# Substitutions in a nanobody designed against plastocyanin

Target, plastocyanin from Actinomycetes: MSTLRLSVSLTLAAALLTGCGGGDDAGTDPAGGSDSDVVITIVDFDYDIAGPVEPGSEVTVVNQDEVGHTVTSDEEGLFDVTVAPGQEVSFTAPDEAGEYPFFCIPHPDMVATLVVE

Starting nanobody, numbered sequentially along the chain: EVQLLESGGGLVQPGGSLRLSCAASGRTENMRLIGWFRQAPGKGREFVATIRVSSGKTYYGDSVKGRFTISRDNSKNTAYLQMNSLRAEDTAVYYCAAIMSRLSSDGERYREVYWGQGTQVTVSS

Computed backbone of the complex, before any changes:
């Protein structure tokens, strides 16, 4: 029976720097976007979200459709960007951790959620 | 439930103007946006304009930007679409839409759209 070493609650010991993610990518690995901060890809009238973002970070949106779309938060004042066909734009994520539903103004049934943690 | 009453459509010559109204009634406390979509014969429904209830921020479809203006009167819970410089391609049935924010029993927010019955706008010489 191994001993429990729960003695330290320091967030620094959040040991997160020691491999918190059991992944060797340090938890900040952008999945395919090499240098990319692409978080939201719009394709076929749908949002594909790469993963959670940090508070206040830059969120990059790429529109691969041939029509314009928006990324508009349900809560007013958090984020609201228009992305022309084939274009890329960025916005600043909310400063507070949480889940932030959003949708497309011209296509109100296009919905997703941005996770900030 | 929300009811939407549209008015102001009609026949107009190219270059003319029309003003549409949409009065919302019923359970409107969760209404976030109100605006118009349009559908011409043989085509899908196209976004025209919408306005945020809380701030008055406006959004326009590319085909109408610069010619149409959406506004709202909070005291009457009514939105207006001023349509200037009308063209033949603006001919369509214009539908008022109220976009609601709902909260599911699981605590997740989602969108629900209520539609009016439509008003015909015809631009013809």
């Amino acid at each position: 029976m191994s001993t429990l070493r729960l003695s330290v609650s320091l967030t620094l010991a959040a040991a997160l720097l020691t491999g918190c993610g059991g992944g060797d990518d340090a938890g900040t690995d952008p999945a395919g976007g090499s240098d990319s901060d692409v978080v939201i890809t719009i394709v076929d009238f749908d949002y594909d979200i790469a993963g959670p973002v940090e508070p206040g970070s830059e969120v990059t949106v790429v529109n691969q459709d041939e029509v314009g779309h928006t990324v508009t938060s349900d809560e007013e004042g958090l984020f609201d960007v228009t992305v022309a066909p084939g274009q890329e734009v960025s916005f600043t994520a909310p400063d507070e951790a949480g889940e932030y539903p959003f949708f497309c103004i011209p296509h109100p049934d296009m919905v997703a959620t941005l996770v900030v943690e | 439930e929300v009811q939407l009453l549209e008015s102001g459509g009609g026949l107009v010559q190219p270059g003319g103007s029309l003003r549409l109204s949409c009065a919302a009634s019923g359970r409107t406390e969760n209404m976030r946006l109100i605006g118009w979509f349009r559908q011409a014969p043989g085509k899908g429904r196209e976004f025209v304009a919408t306005i945020r209830v809380s701030s008055g921020k406006t959004y326009y479809g590319d085909s109408v930007k610069g010619r149409f203006t959406i506004s709202r009167d909070n005291s009457k819970n009514t939105a207006y679409l001023q349509m200037n410089s009308l063209r033949a391609e603006d001919t369509a049935v214009y539908y008022c839409a109220a976009i609601m924010s709902r909260l599911s029993s699981d605590g997740e927010r989602y969108r629900e759209v209520y539609w009016g019955q439509g008003t015909q706008v015809t631009v013809s010489s």

All structures and outcomes were computed predictions, and none was measured in a laboratory.

1. With Arg52Ser in CDR2 and Arg109Tyr in CDR3, the binder was predicted to outperform the starting design. Arg52 had hydrogen-bonded to the backbone of target Ser73 and rested against target Glu76. Serine scarcely reached Glu76, but binder Arg32 took over both contacts. Position 109 moved from target Pro101 to Glu75, while binder Ile99 gained contact with target Phe103 and binder Ser55 lost its hydrogen bond to Glu76. Neither substitution could be credited alone, and both were carried into the working design.

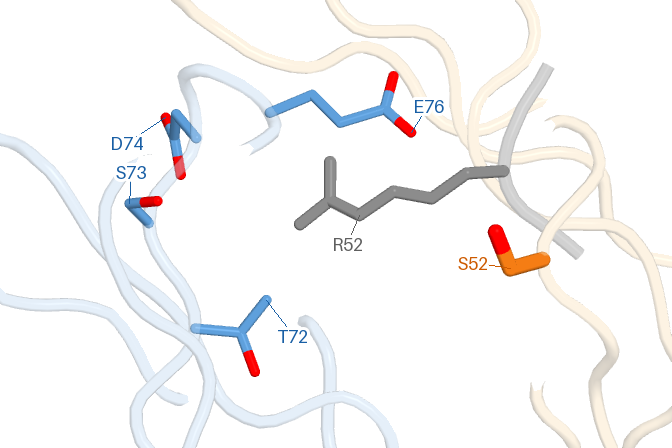
Arg52Ser, with the old side chain in gray, the new one in orange, and target Thr72, Ser73, Asp74 and Glu76 in blue. Only one of the repeated predictions is pictured each time, with dashes for its possible hydrogen bonds; some don't hold up in repeat predictions, and the text doesn't count them.

2. Tyr59Phe, in CDR2, was expected to weaken binding and was not kept. The ring still lay against target Ile105, but without the hydroxyl it could not hydrogen-bond to target Asp80. The salt bridge from binder Lys57 to Asp80 also disappeared, which probably left that carboxylate short of polar partners.

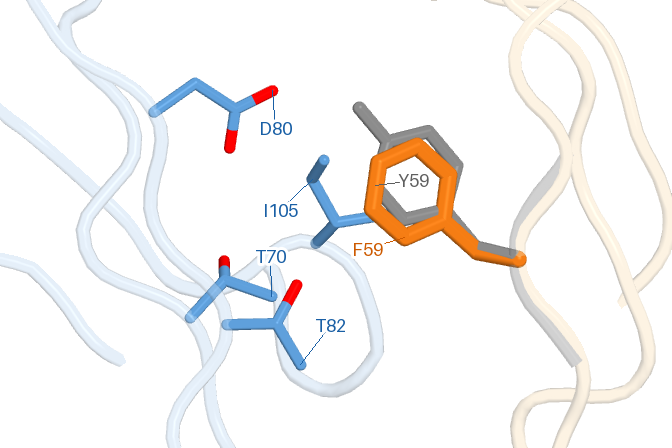
Tyr59Phe beside target Thr70, Asp80, Thr82 and Ile105.

3. Under Leu33Lys, in CDR1, predicted binding was far worse, and leucine stayed. It had nestled against target Phe103 and Ile105, a nonpolar surface likely to be a poor home for a charged amine. The variant could not be placed reliably on the target, so that explanation rested on the old contacts alone.

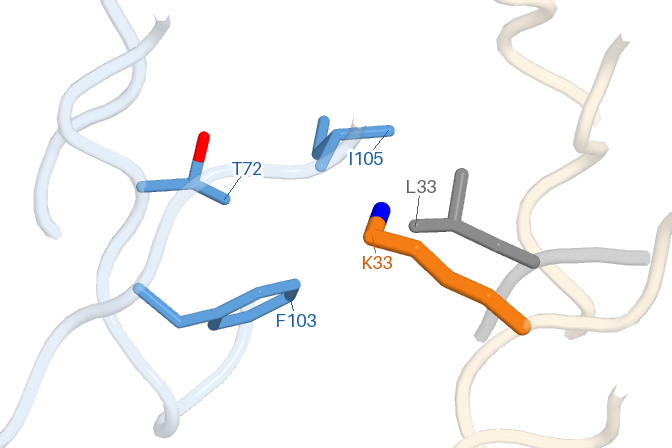
Leu33Lys near target Thr72, Phe103 and Ile105.

4. With Arg32Gln in CDR1 and Tyr109Arg and Arg111Phe in CDR3, the modelled binder fell far short of the working design and was set aside. Arg32 had engaged target Ser73 and Glu76, and Tyr109 target Glu75. Arg111 had lain along target Asp74 and Phe103 and hydrogen-bonded to the backbone of target Pro108, a bond that a phenyl ring cannot supply. No dependable arrangement emerged to show which change mattered most.

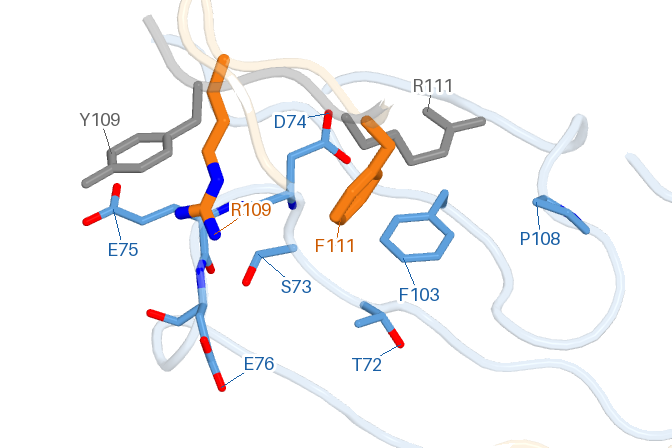
Arg111Phe and Tyr109Arg near target Asp74, Glu75, Phe103 and Pro108, with the variant laid onto the earlier design's pose.

5. Tyr59Trp was expected to leave binding about as it was, and tyrosine was retained. Like phenylalanine, tryptophan kept the contact with target Ile105 and lost the hydrogen bond to target Asp80, so that bond did not appear essential. This time the salt bridge from binder Lys57 survived. Its survival, or the broader surface of the indole ring, may have made the difference.

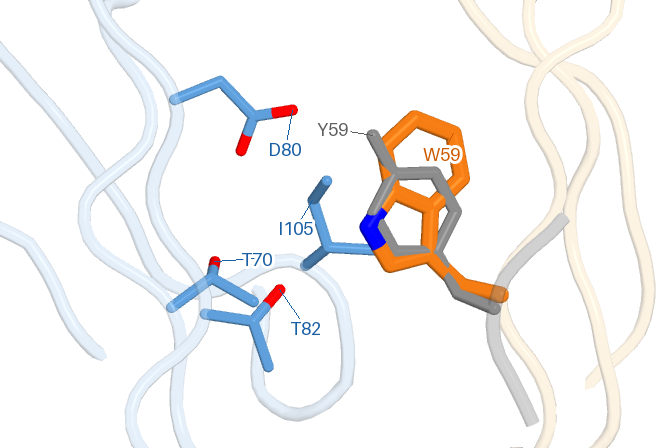
Tyr59Trp beside target Thr70, Asp80, Thr82 and Ile105.

6. Under Arg32Tyr, computed binding was far better, and the substitution entered the working design. Tyrosine gave up arginine's hydrogen bond to the backbone of target Ser73, but stayed against target Glu76 and also reached Thr72 and Phe103. Binder Ser101 gained a hydrogen bond to the Glu76 backbone. A rigid ring probably fitted this meeting of polar and nonpolar surfaces better than a flexible, charged chain, despite the acidic residues nearby.

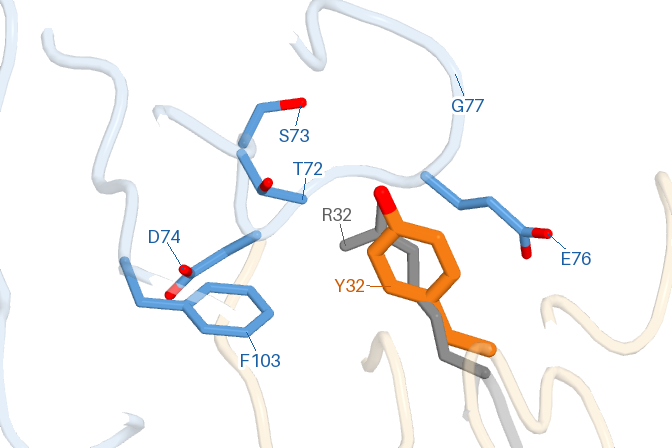
Arg32Tyr among target Thr72, Ser73, Glu76 and Phe103.

7. With Met100Phe in CDR3, the binder roughly matched the working design in prediction, and methionine remained. Neither side chain made lasting contact with the target, so the ring presumably had nothing to act on. Binder Tyr32 exchanged its contact with target Thr72 for a hydrogen bond to the backbone of target Ser73, with no evident net effect.

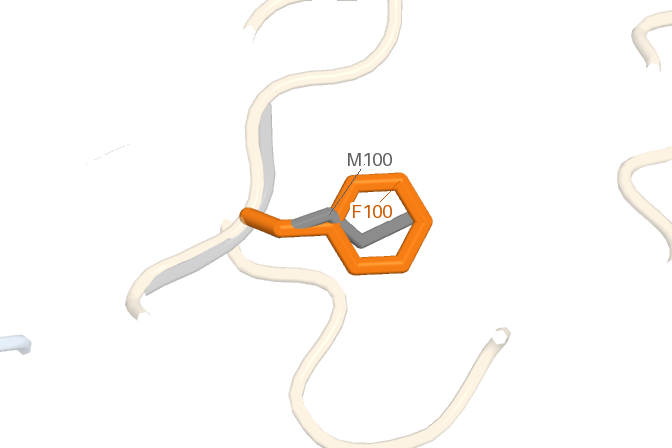
Met100Phe, with no target residue close enough to be drawn.

8. Leu33Gln, together with Ser101Gln and Arg111Lys in CDR3, was expected to weaken binding greatly, and the variant was dropped. Gln33 only grazed target Phe103 and Ile105, and Gln101 lost serine's hydrogen bonds to the backbone of target Asp74 and Glu76. Lys111 formed a salt bridge with Asp74 and touched target Phe103 and Val111, but lost the bond to target Pro108. New hydrogen bonds from binder Tyr32, Ser52 and Ser55 apparently could not repay these losses.

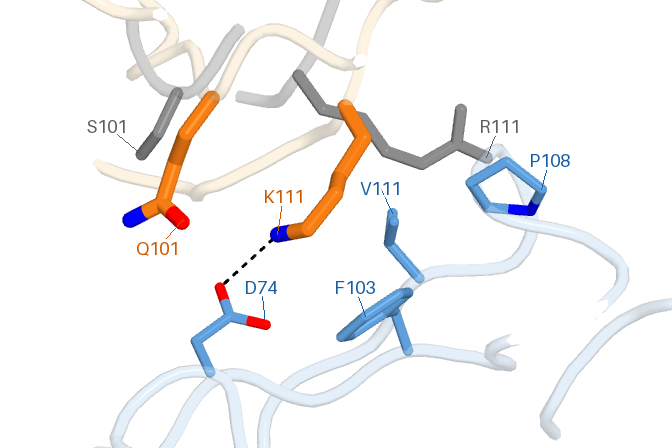
Arg111Lys and Ser101Gln near target Asp74, Phe103, Pro108 and Val111, with the old binder laid onto the new pose.

9. Under Leu33Lys, now made alongside Tyr32, modelled binding was again far worse, and leucine was kept. Here the contacts could be read: lysine formed a salt bridge with target Asp80 and still touched target Ile105, but left target Phe103. Binder Ser101 also lost its bond to the backbone of target Glu76. The ion pair seemed a poor exchange for leucine's nonpolar fit, perhaps because a partly buried charge must shed water.

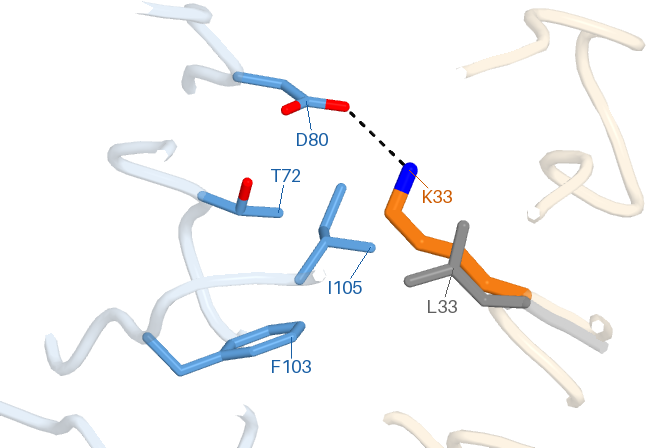
Leu33Lys with target Thr72, Asp80, Phe103 and Ile105.

10. With Tyr32Gly, Tyr109Phe and Tyr110Lys in place, the binder was predicted to underperform the working design by a wide margin and was discarded. Glycine, having no side chain, lost target Thr72 and Phe103 and barely reached Glu76. In CDR3, Phe109 preserved the contact with target Glu75, while Lys110 gave up only a glancing touch on target Asp74. The missing ring at position 32 was the likeliest cause, although it was not isolated.

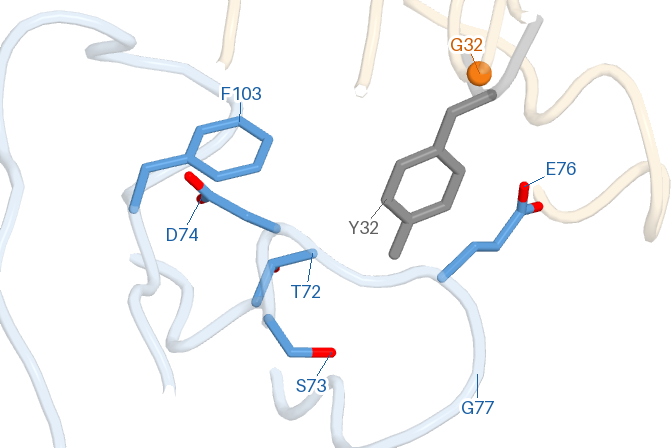
Tyr32Gly among target Thr72, Ser73, Glu76 and Phe103.

11. Tyr32Phe, Met100Phe and Tyr109Phe were together expected to leave binding much the same and were not adopted. Phe32 still met target Thr72, Glu76 and Phe103, Phe109 still met target Glu75, and position 100 again had no stable partner. This suggested that the two tyrosines contributed mainly through their rings, with little need for their hydroxyls.

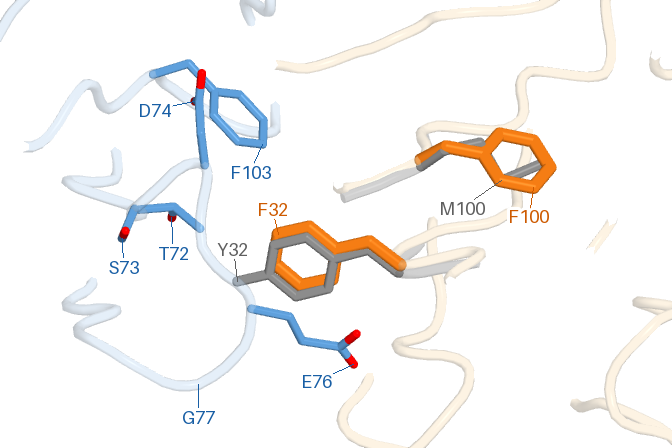
Tyr32Phe and Met100Phe, shown with target Thr72, Glu76 and Phe103.

12. Under Leu33Ile, Tyr59Arg and Arg111Tyr, predicted binding was far worse, and the working design stood. The replaced residues had between them covered target Phe103 and Ile105 and hydrogen-bonded to target Asp80 and the Pro108 backbone. Altered branching at 33, a lost ring at 59 or a lost charge at 111 could each have disturbed that fit, but the variant's placement was too uncertain to tell.

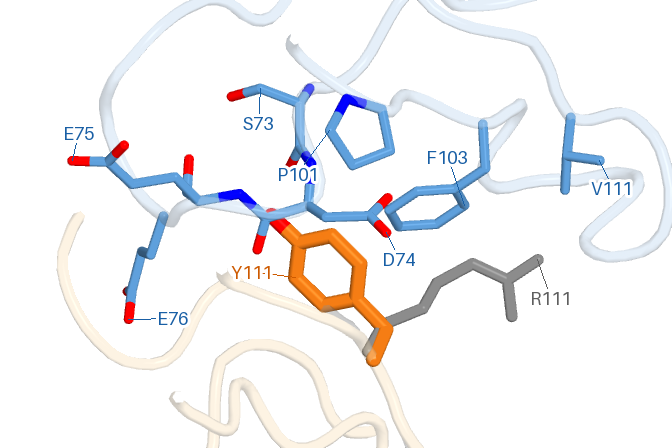
Arg111Tyr near target Asp74, Pro101, Phe103 and Val111, with the variant laid onto the earlier design's pose.

13. With Ser52Ala and Ser54Tyr in CDR2 and Ser101Arg in CDR3, the modelled binder underperformed the working design and was not carried forward. Position 52 still only brushed target Glu76. Tyr54 lost serine's hydrogen bond to that glutamate, although binder Ser55 gained one. Arg101 traded the bonds to the target backbone for a salt bridge with target Glu75, which lost contact with binder Tyr109. Small hydroxyl side chains may have suited this acidic loop better than bulky ones, even one of complementary charge.

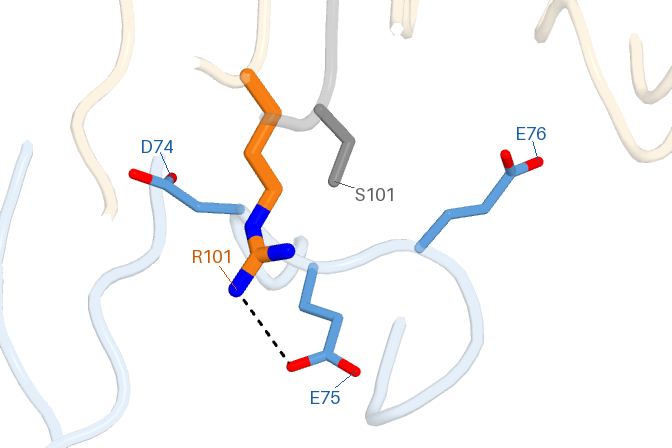
Ser101Arg beside target Asp74, Glu75 and Glu76.

14. The combination of Tyr32Ser, Ser52Phe and Arg111Lys was expected to weaken binding and was not kept. The binder shifted on the target, and Ser32 made no lasting contact. Phe52 reached target Thr72, Glu76 and Ile105, perhaps partly standing in for the lost ring. Lys111 again paired with target Asp74 and lacked the bond to target Pro108, while binder Ile99 moved from target Phe103 to Pro108. Thinner coverage of Phe103 may have contributed to the decline.

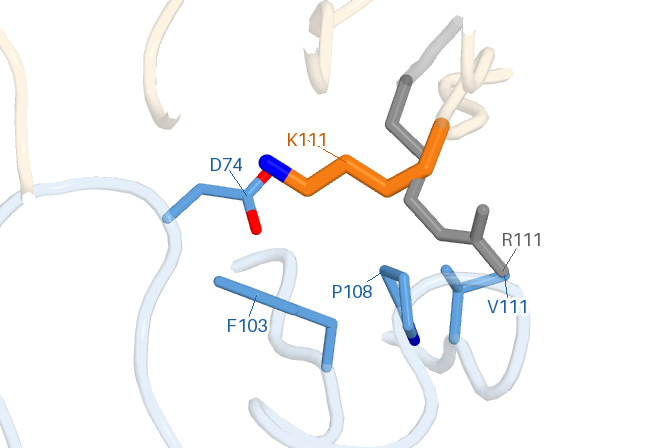
Arg111Lys near target Asp74, Phe103, Pro108 and Val111, with the old binder laid onto the new pose.

15. Under Val53Trp in CDR2 and Glu108Gly and Val113Asp in CDR3, computed binding was better, and all three joined the working design. None of these positions held a steady contact with the target before or after. Elsewhere, binder Tyr32 left target Thr72, gaining contact with target Asp74 and a hydrogen bond to the Ser73 backbone, and binder Arg111 settled against target Pro108. An indirect effect on loop shape was possible, but the contacts did not explain how the substitutions helped.

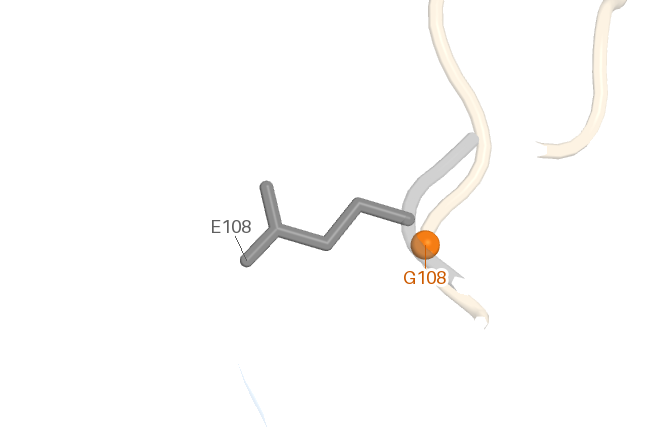
Glu108Gly, with no target residue near enough to be drawn.

16. With Leu33Arg in CDR1 and Ile99Trp in CDR3, the binder was predicted to fall far below the working design, and neither substitution was retained. Arg33, like lysine before it, paired with target Asp80 and kept target Ile105 but abandoned target Phe103. Trp99 preserved isoleucine's contact with Phe103 and added target Pro108, yet the binder shifted, and its Tyr32 lost both Phe103 and the bond to target Ser73. The result was consistent with a penalty for charge at 33, although tryptophan's bulk may have shared the blame.

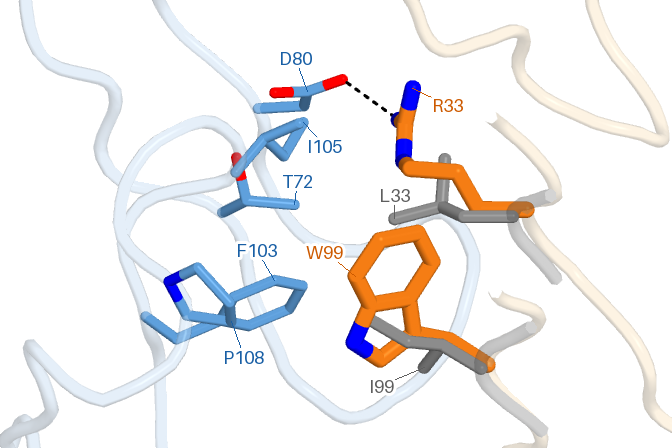
Leu33Arg and Ile99Trp with target Asp80, Phe103, Ile105 and Pro108.

The best design overall was variant 15, which carried Arg32Tyr, Arg52Ser, Val53Trp, Glu108Gly, Arg109Tyr and Val113Asp. It was predicted to bind far better than the starting nanobody, and its interface was modelled with confidence.

Final sequence: EVQLLESGGGLVQPGGSLRLSCAASGRTENMYLIGWFRQAPGKGREFVATISWSSGKTYYGDSVKGRFTISRDNSKNTAYLQMNSLRAEDTAVYYCAAIMSRLSSDGGYYREDYWGQGTQVTVSS

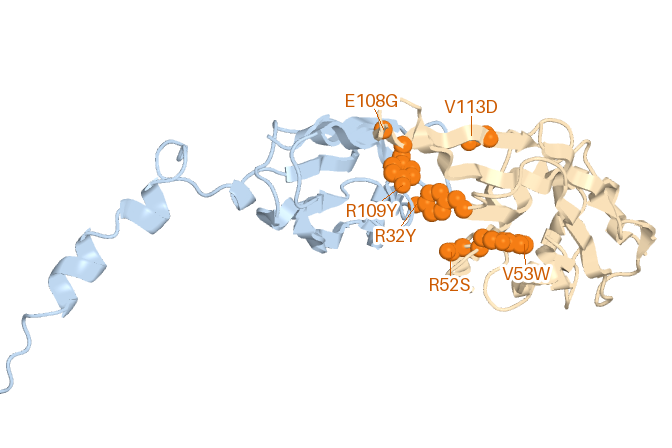
The whole final complex, with the target in pale blue, the binder in pale orange and the side chains that differ from the start as orange spheres.

The predictions favored a binder that covered the target's nonpolar patch of Phe103, Ile105, Pro106 and Pro108. The clearest preferences were for leucine at binder position 33 and an aromatic ring at 32, where phenylalanine appeared to serve about as well as tyrosine. Binder Phe37, Phe47, Thr50 and Ile99 completed the cover, although none was varied alone.

Around that patch, the favored designs met the target's acidic residues with hydrogen bonds and close packing. Binder Ser54 bonded to target Glu76, binder Ser101 bonded to the backbone of target Asp74, and a ring at 109, introduced together with a small residue at 52, lay against target Glu75. Binder Arg111 spanned target Asp74, Phe103 and Pro108, and every variant that replaced it fared worse, though always with other substitutions present. Near target Asp80, the predictions favored tyrosine or tryptophan at binder position 59, with the salt bridge from Lys57 intact.

The predictions disfavored charged and probably other polar residues at 33, small residues at 32, and phenylalanine at 59. They also gave no support to adding positive charge merely because the target was acidic: variants with new salt bridges from positions 33, 101 or 111 gave up packing or backbone hydrogen bonds, and all were expected to bind less well.